Interviewer: The target is the transcriptional regulator MraZ from Lentisphaerota: MEGNSSNNAIETLYAGEFTHSMDSQRRVAIPSEWRAKDGDNRFYVLPGRHNAVQLMPYHTFKSMAERLKKVSSVDPKASLALAKLGASSRECLPDKQGRVHIPEQLLEHAQIKRGSDVDSELVMVGVFNSIQIWSTANWSRQQMSYEEMLDVVQSIDEIK

The starting minibinder is: DDDDEELEEELTRILERFFEEGYDDDDAFLDLFWFLLERYFGDDRSFDIFLRVYERLARRFRRR

A model of the two together, with the target as the first chain:
């Protein structure tokens, strides 16, 4: 049995929504509350669902890869997913200002425009064990108001 | 227990749809795995239930 790591970092819980500008060198600041104080600030950046980009801490990425390997043992086609995950992922280290560099291919996946124009806006969303990066346009199309979310819950109760 | 039974039923519905509609589409395959990894692979119990359901349905799908 593999023992637990003797240097497990305190896991950061990613919650909240932040709008930031990406600079001309494709860097965007990770909010300070999402950076580990005494731990590993390594992230992996990879494509996510709905044309979002995932920014995962190293331990989340490693755990995900290990579990995908187990799926591949029962379905060899999952080995393709594992290979695509590895090929599409890049290690991402924040600089002293907490900025991460997003590869051009992932900006294209997220449909975040970049070029000779002004810095592009993007939205960073905490999804508890990782961060999602969205273009502002794509995020706007996905939003459900807080009232709409509560209405779904209330309509379940009202069926009685 | 009852929570595990509810999770198993939910995963069965999700995976049946995936095997019927998305398994042969590489992009859909990856989208499913991202969704599942985000939602269900965060704890060992949920992952074990998922893996059991996945294996059962993958065998059934490959038979036809």
């Amino acid at each position: 049995m593999e023992g637990n790591s003797s240097n497990n970092a305190i896991e950061t819980l990613y919650a909240g929504e932040f709008t930031h500008s990406m600079d001309s060198q494709r860097r965007v600041a990770i909010p300070s509350e999402w950076r580990a104080k005494d731990g590993d600030n390594r992230f992996y950046v990879l494509p996510g669902r709905h044309n979002a980009v995932q920014l995962m801490p190293y331990h989340t990425f490693k755990s995900m890869a290990e579990r995908l390997k187990k799926v591949s043992s029962v379905d060899p086609k999952a080995s393709l997913a594992l290979a695509k995950l590895g090929a599409s992922s890049r290690e991402c280290l924040p600089d002293k200002q907490g900025r991460v560099h997003i590869p051009e291919q992932l900006l294209e996946h997220a449909q975040i425009k970049r070029g000779s124009d002004v810095d592009s806006e993007l939205v960073m969303v905490g999804v508890f064990n990782s961060i999602q990066i969205w273009s502002t346009a794509n995020w706007s199309r996905q939003q459900m108001s807080y009232e709409e979310m509560l209405d779904v819950v209330q309509s379940i109760d009202e069926i009685k | 227990d009852d929570d595990d039974e509810e999770l198993e039923e939910e995963l069965t519905r999700i995976l049946e749809r995936f095997f019927e509609e998305g398994y042969d589409d590489d992009d859909a395959f990856l989208d499913l795995f991202w969704f599942l990894l985000e939602r269900y692979f965060g704890d060992d119990r949920s992952f074990d239930i998922f893996l059991r359901v996945y294996e059962r349905l993958a065998r059934r799908f490959r038979r036809r």

How does it sit?

Designer: Its second and third helices cover target Met64, Leu68, Val71 and Ala81, with salt bridges to target Arg67, Asp75 and Lys84. All structures and binding effects here are computed, not measured, and may be mistaken.

Interviewer: Would the binder mutations p.Tyr23Arg, p.Phe35Tyr and p.Tyr54Ala strengthen its grip?

Designer: Both original tyrosines hydrogen-bond to target Asp75, and binder Phe35 lies against target Arg49. The predicted grip is far weaker. No reliable pose emerges, perhaps because both hydrogen bonds are removed.

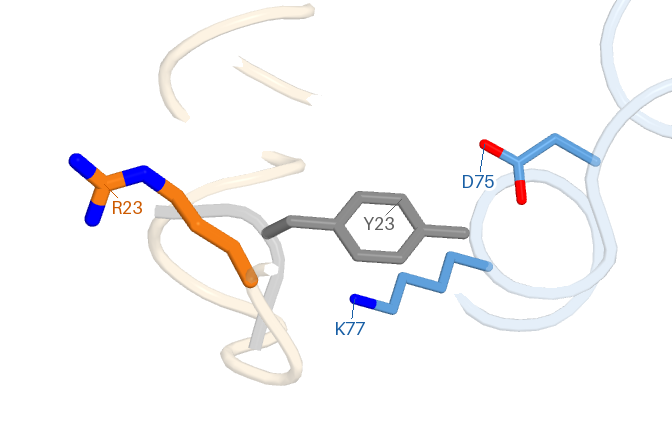
Binder p.Tyr23Arg is shown by target Asp75 and Lys77, with the old side chain gray, the new orange and target residues blue. Dashes in these pictures mark polar contacts in a single prediction; the text goes by what most predictions agree on, which may be fewer bonds.

Interviewer: Tell me whether p.Trp34Asp with p.Arg62Leu gains or loses affinity.

Designer: The tryptophan nestles among target Leu46, Arg49, Met56, Met64 and Leu85; the arginine pairs with target Asp75. Predicted affinity falls sharply. The aspartate only grazes target Arg49 and Gln54, and the leucine meets Asp75 without a charge, so either loss could matter.

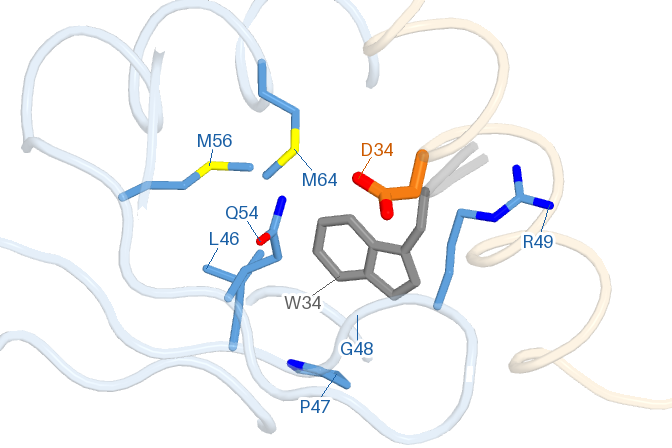
Binder p.Trp34Asp appears among target Leu46, Arg49 and Gln54.

Interviewer: Does binding get worse or better with p.Glu10Ala, p.Gly42Ala and p.Glu55Arg?

Designer: Binder Glu10 has no steady contact, Gly42 brushes target Arg67, and Glu55 rests on target Val74. Most likely neither, by prediction. The new arginine still touches Val74, a contact that apparently accepts either charge.

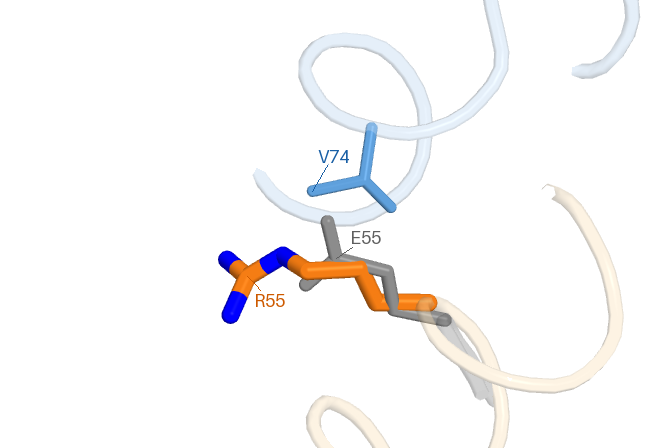
Binder p.Glu55Arg is drawn beside target Val74.

Interviewer: Do p.Trp34Asn, p.Asp44Gly and p.Leu51Trp reduce binding?

Designer: The original tryptophan covers the target's Leu46 patch, the aspartate pairs with target Arg67, and the leucine touches target Lys70, Val71 and Val74. Yes, predicted binding drops greatly. There is no dependable pose; lost contacts or crowding at binder position 51 could be responsible.

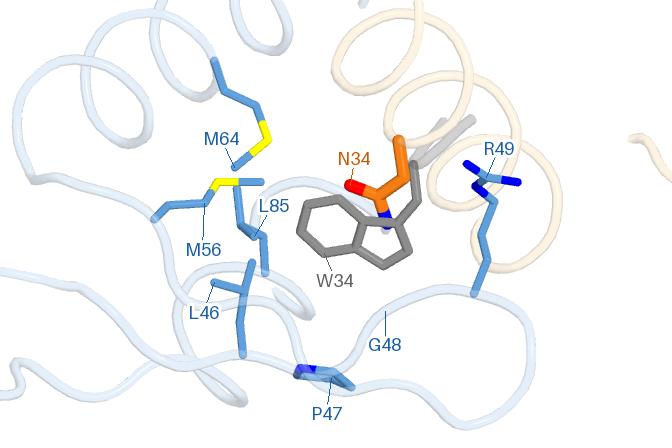
Binder p.Trp34Asn is overlaid on the parent pose near target Leu46, Met56 and Leu85.

Interviewer: Could you check whether p.Asp31Glu with p.Phe47Asp makes a stronger partner than the parent sequence?

Designer: Binder Asp31 skims target Arg49, while Phe47 lies across target Arg67, Lys70 and Val71. The prediction is a much weaker partner, with no settled placement. Aspartate probably cannot replace the ring's packing, despite the positive charges nearby.

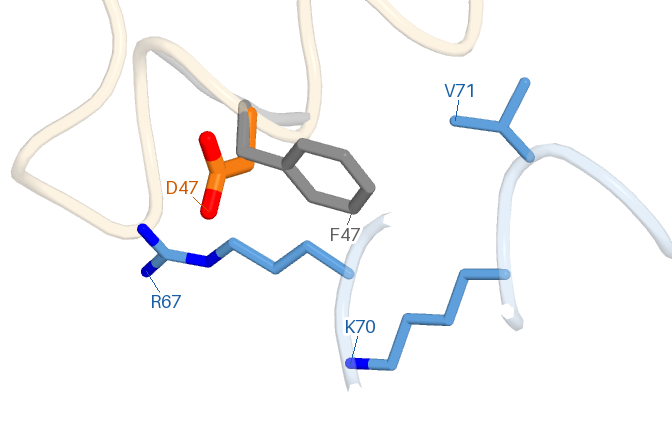
Binder p.Phe47Asp is overlaid on the parent pose by target Arg67, Lys70 and Val71.

Interviewer: Is this binder improved by p.Leu37Ile and p.Ala58Tyr?

Designer: The leucine touches target Met64, and the alanine hardly reaches target Asp75. It appears so: predicted binding improves, and this becomes the parent sequence. The isoleucine contacts target Met64 and Leu68, and the tyrosine covers target Val74 and Asp75. Broader packing at either position may explain it.

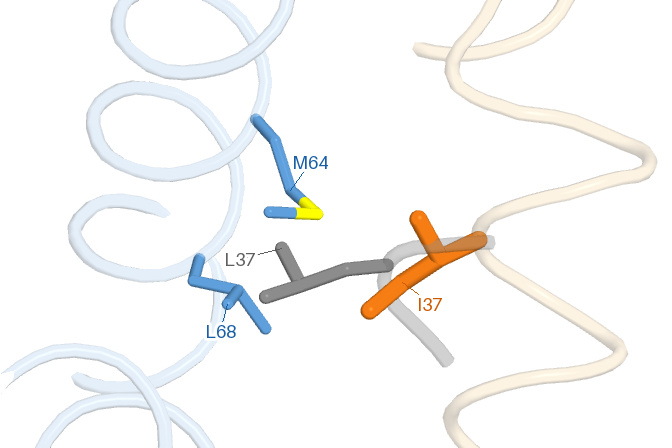
Binder p.Leu37Ile appears with target Met64 and Leu68.

Interviewer: Would p.Asp44Tyr and p.Tyr54Met strengthen the grip?

Designer: Binder Asp44 pairs with target Arg67; Tyr54 touches target Val71 and hydrogen-bonds to target Asp75. No, the modelled grip weakens greatly. The pose is uncertain, plausibly because both polar links are lost.

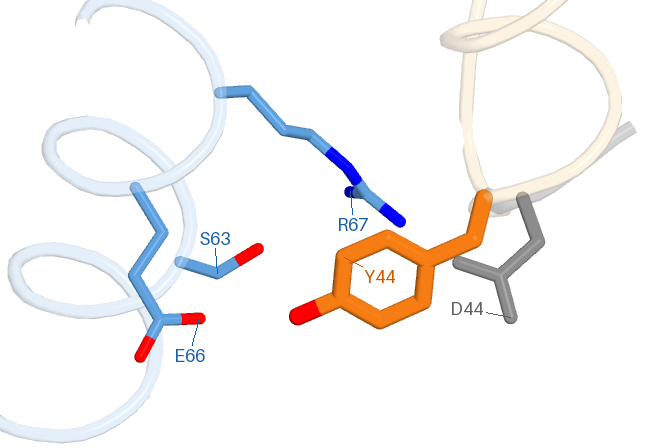
Binder p.Asp44Tyr is overlaid on the parent pose near target Ser63, Glu66 and Arg67.

Interviewer: Does the design with p.Arg17Glu, p.Glu38His and p.Phe47Leu gain or lose affinity?

Designer: The arginine grazes target Ile156 and Ile159, the glutamate grazes target Arg49 and Gln54, and the phenylalanine spans target Arg67, Lys70 and Val71. It loses much of its predicted affinity and any convincing pose. Even leucine may be a poor substitute for that ring, though the charge changes could contribute.

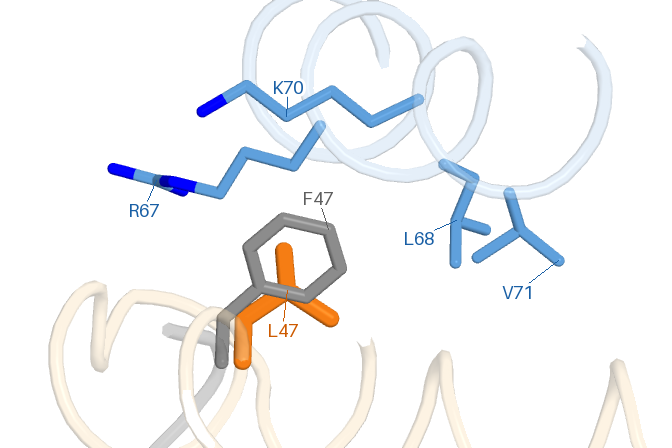
Binder p.Phe47Leu is shown with target Arg67, Leu68, Lys70 and Val71.

Interviewer: Is binding worse or better with p.Tyr23His and p.Phe47Glu?

Designer: The tyrosine holds target Asp75 and Lys77; the phenylalanine sits on the target helix around Lys70. Far worse, the prediction says, with no trustworthy pose. Suspicion again falls on losing binder Phe47, although it has not changed alone.

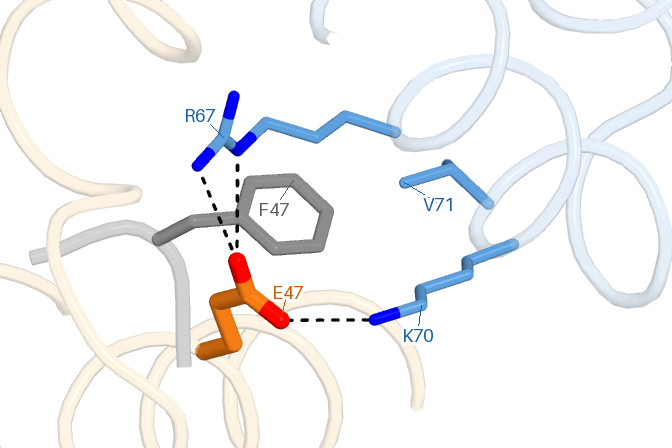
Binder p.Phe47Glu appears beside target Arg67, Lys70 and Val71.

Interviewer: Do p.Leu51Ile, p.Glu55Arg and p.Tyr58Arg reduce binding?

Designer: The leucine meets target Lys70 and Val71, the glutamate target Val74, and the tyrosine both Val74 and Asp75. Yes, computed binding falls steeply, leaving no clear pose. Binder Arg55 is tolerated in an earlier design, so losing the ring or placing two arginines together may be the trouble.

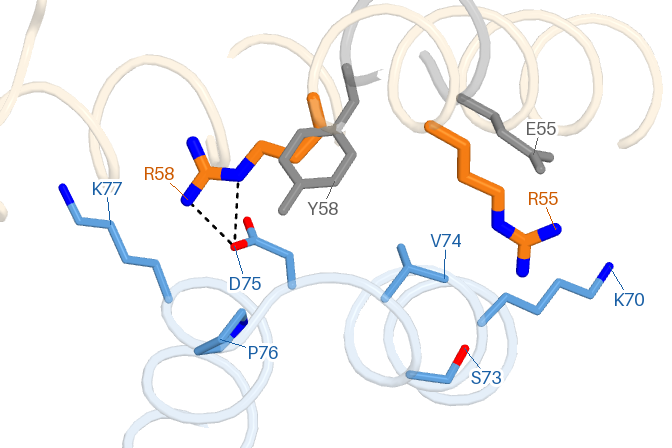
Binder p.Tyr58Arg and p.Glu55Arg are drawn near target Val74 and Asp75.

Interviewer: Could you check whether p.Asp3Glu, p.Trp34Arg and p.Ile37Asp give the target a stronger partner?

Designer: Binder Asp3 has no steady contact, Trp34 touches target Leu46, Arg49 and Leu85, and Ile37 touches target Met64 and Leu68. Yes, a stronger partner is predicted, and it becomes the parent sequence.

Binder Arg34 keeps the Leu46 contact and hydrogen-bonds to target Gln54 and the backbone of target Pro47. Binder Asp37 keeps Met64 and adds a salt bridge to target Arg67, while Glu3 stays unengaged. Elsewhere, binder Asp27 now pairs with target Lys84. Well-matched polar contacts probably outweigh the lost hydrophobic bulk, but no single mutation can take the credit.

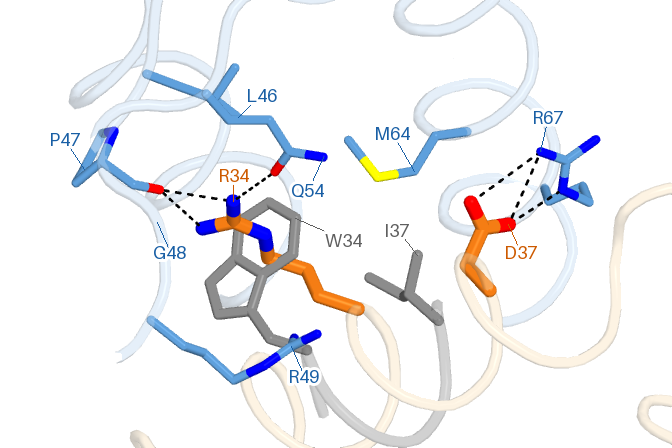
Binder p.Trp34Arg and p.Ile37Asp appear with target Pro47, Gln54, Met64 and Arg67.

Interviewer: Is the binder improved by p.Ile14Glu and p.Phe19His?

Designer: Both sit in the first helix, without steady target contacts. It appears not; predicted binding worsens greatly, with no reliable pose. Contacts don't explain this, but polar replacements might destabilize the binder's own fold.

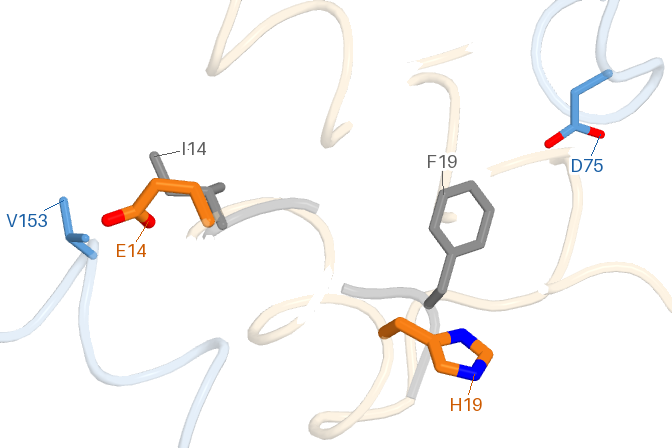
Binder p.Ile14Glu and p.Phe19His are overlaid on the parent pose with target Asp75 and Val153.

Interviewer: Would p.Tyr23Ile and p.Tyr58Glu tighten the grip?

Designer: Binder Tyr23 engages target Asp75 and Lys77, and Tyr58 covers target Val74 and Asp75. No, predicted binding stays roughly where it is, and the parent sequence is kept. The isoleucine loses steady contact and the glutamate puts a like charge beside Asp75, so the contacts leave this tolerance unexplained.

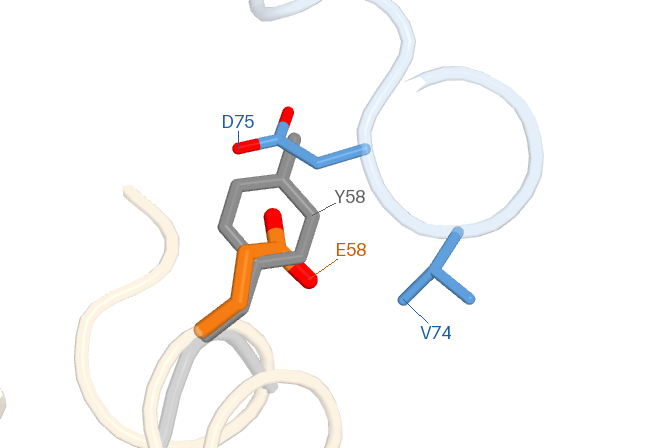
Binder p.Tyr58Glu is shown by target Val74 and Asp75, with the parent overlaid on the new pose.

Interviewer: Tell me whether p.Phe35Leu, p.Gly42Tyr and p.Leu51Ile gain or lose affinity.

Designer: The phenylalanine touches target Arg49, the glycine nothing steadily, and the leucine target Lys70 and Val71. Neither; expected affinity is about unchanged, so the parent sequence stays. Binder Leu35 still meets Arg49, Tyr42 remains unengaged, and Ile51 shifts to target Val71 and Val74. Similar hydrophobic side chains seem to suffice.

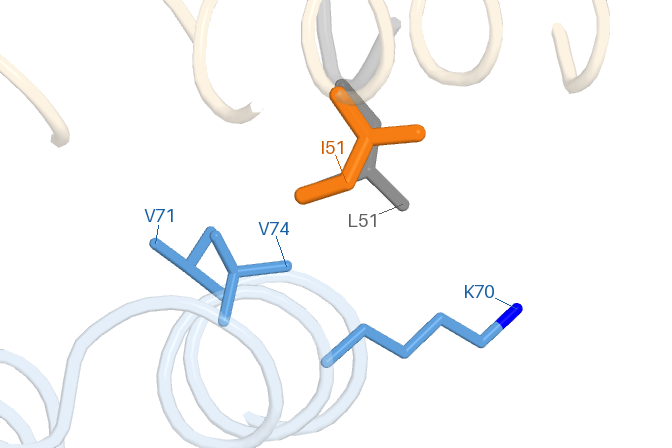
Binder p.Leu51Ile appears against target Lys70, Val71 and Val74.

Interviewer: Does binding get worse or better with p.Asp26Pro, p.Arg34Trp and p.Tyr58Lys?

Designer: The aspartate pairs with target Lys77, the arginine bonds to target Pro47 and Gln54, and the tyrosine covers target Val74 and Asp75. Much worse, by prediction. On the target, proline now touches Leu80, Ala81 and Lys84, tryptophan spreads over the Leu46 patch, and lysine keeps only Asp75. The added packing apparently cannot repay the lost polar bonds and tyrosine contact.

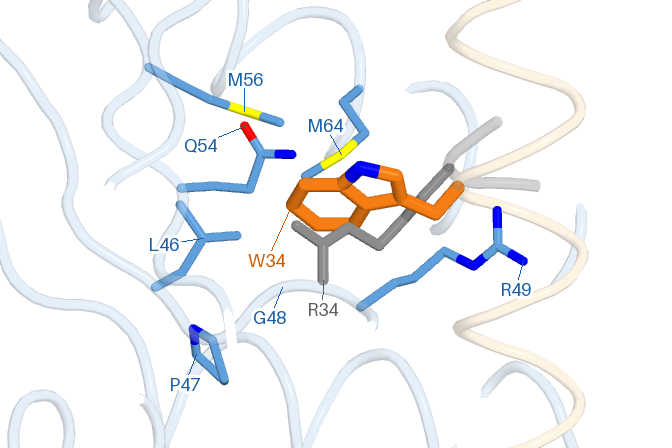
Binder p.Arg34Trp is drawn among target Leu46, Pro47, Gln54 and Met56.

Interviewer: Do p.Asp37Gln and p.Tyr58Leu reduce binding?

Designer: The aspartate touches target Met64 and pairs with target Arg67; the tyrosine lies over target Val74 and Asp75. Yes, modelled binding drops heavily, with no firm pose. Losing the charge, the ring or both is the likely cause.

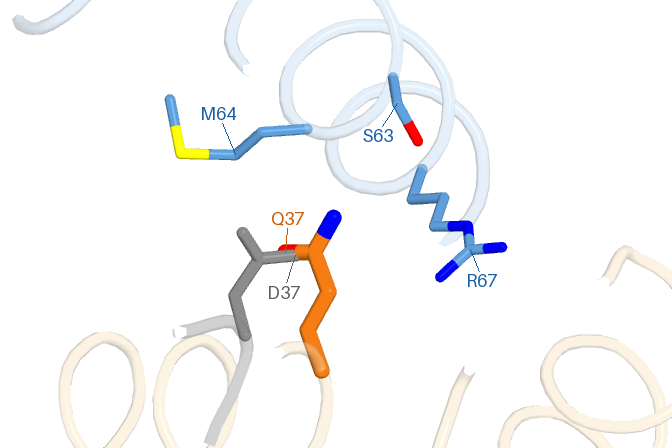
Binder p.Asp37Gln appears near target Ser63, Met64 and Arg67.

Interviewer: Which design is best overall?

Designer: The one carrying p.Asp3Glu, p.Trp34Arg, p.Leu37Asp and p.Ala58Tyr relative to the start. It has a confidently modelled interface and far better predicted binding: DDEDEELEEELTRILERFFEEGYDDDDAFLDLFRFLDERYFGDDRSFDIFLRVYERLYRRFRRR

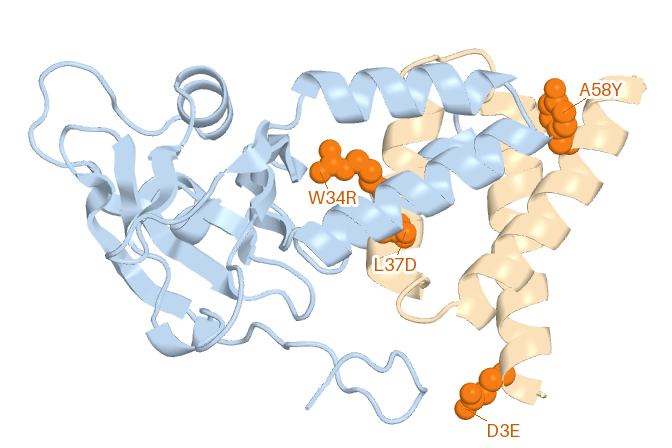
The whole complex shows the target pale blue and the binder pale orange, with side chains that differ from the start as orange spheres.

Interviewer: What does this target want from a binder?

Designer: The predictions favor a hydrophobic center, with binder Phe29, Leu30, Phe33, Phe47 and leucine or isoleucine at 51 against the target's helices. Around it they favor binder Arg34 bonding to target Pro47 and Gln54, and acids at binder 26, 27, 37 and 38 facing target Lys77, Lys84, Arg67 and Arg49, respectively. Tyrosines suit the area around target Asp75, although binder 23 and 58 tolerate isoleucine and glutamate together.

They disfavor replacing binder Phe47 or Tyr54, putting short polar residues at 34, or making 14 and 19 polar. Because the mutations come in groups, each preference remains an inference.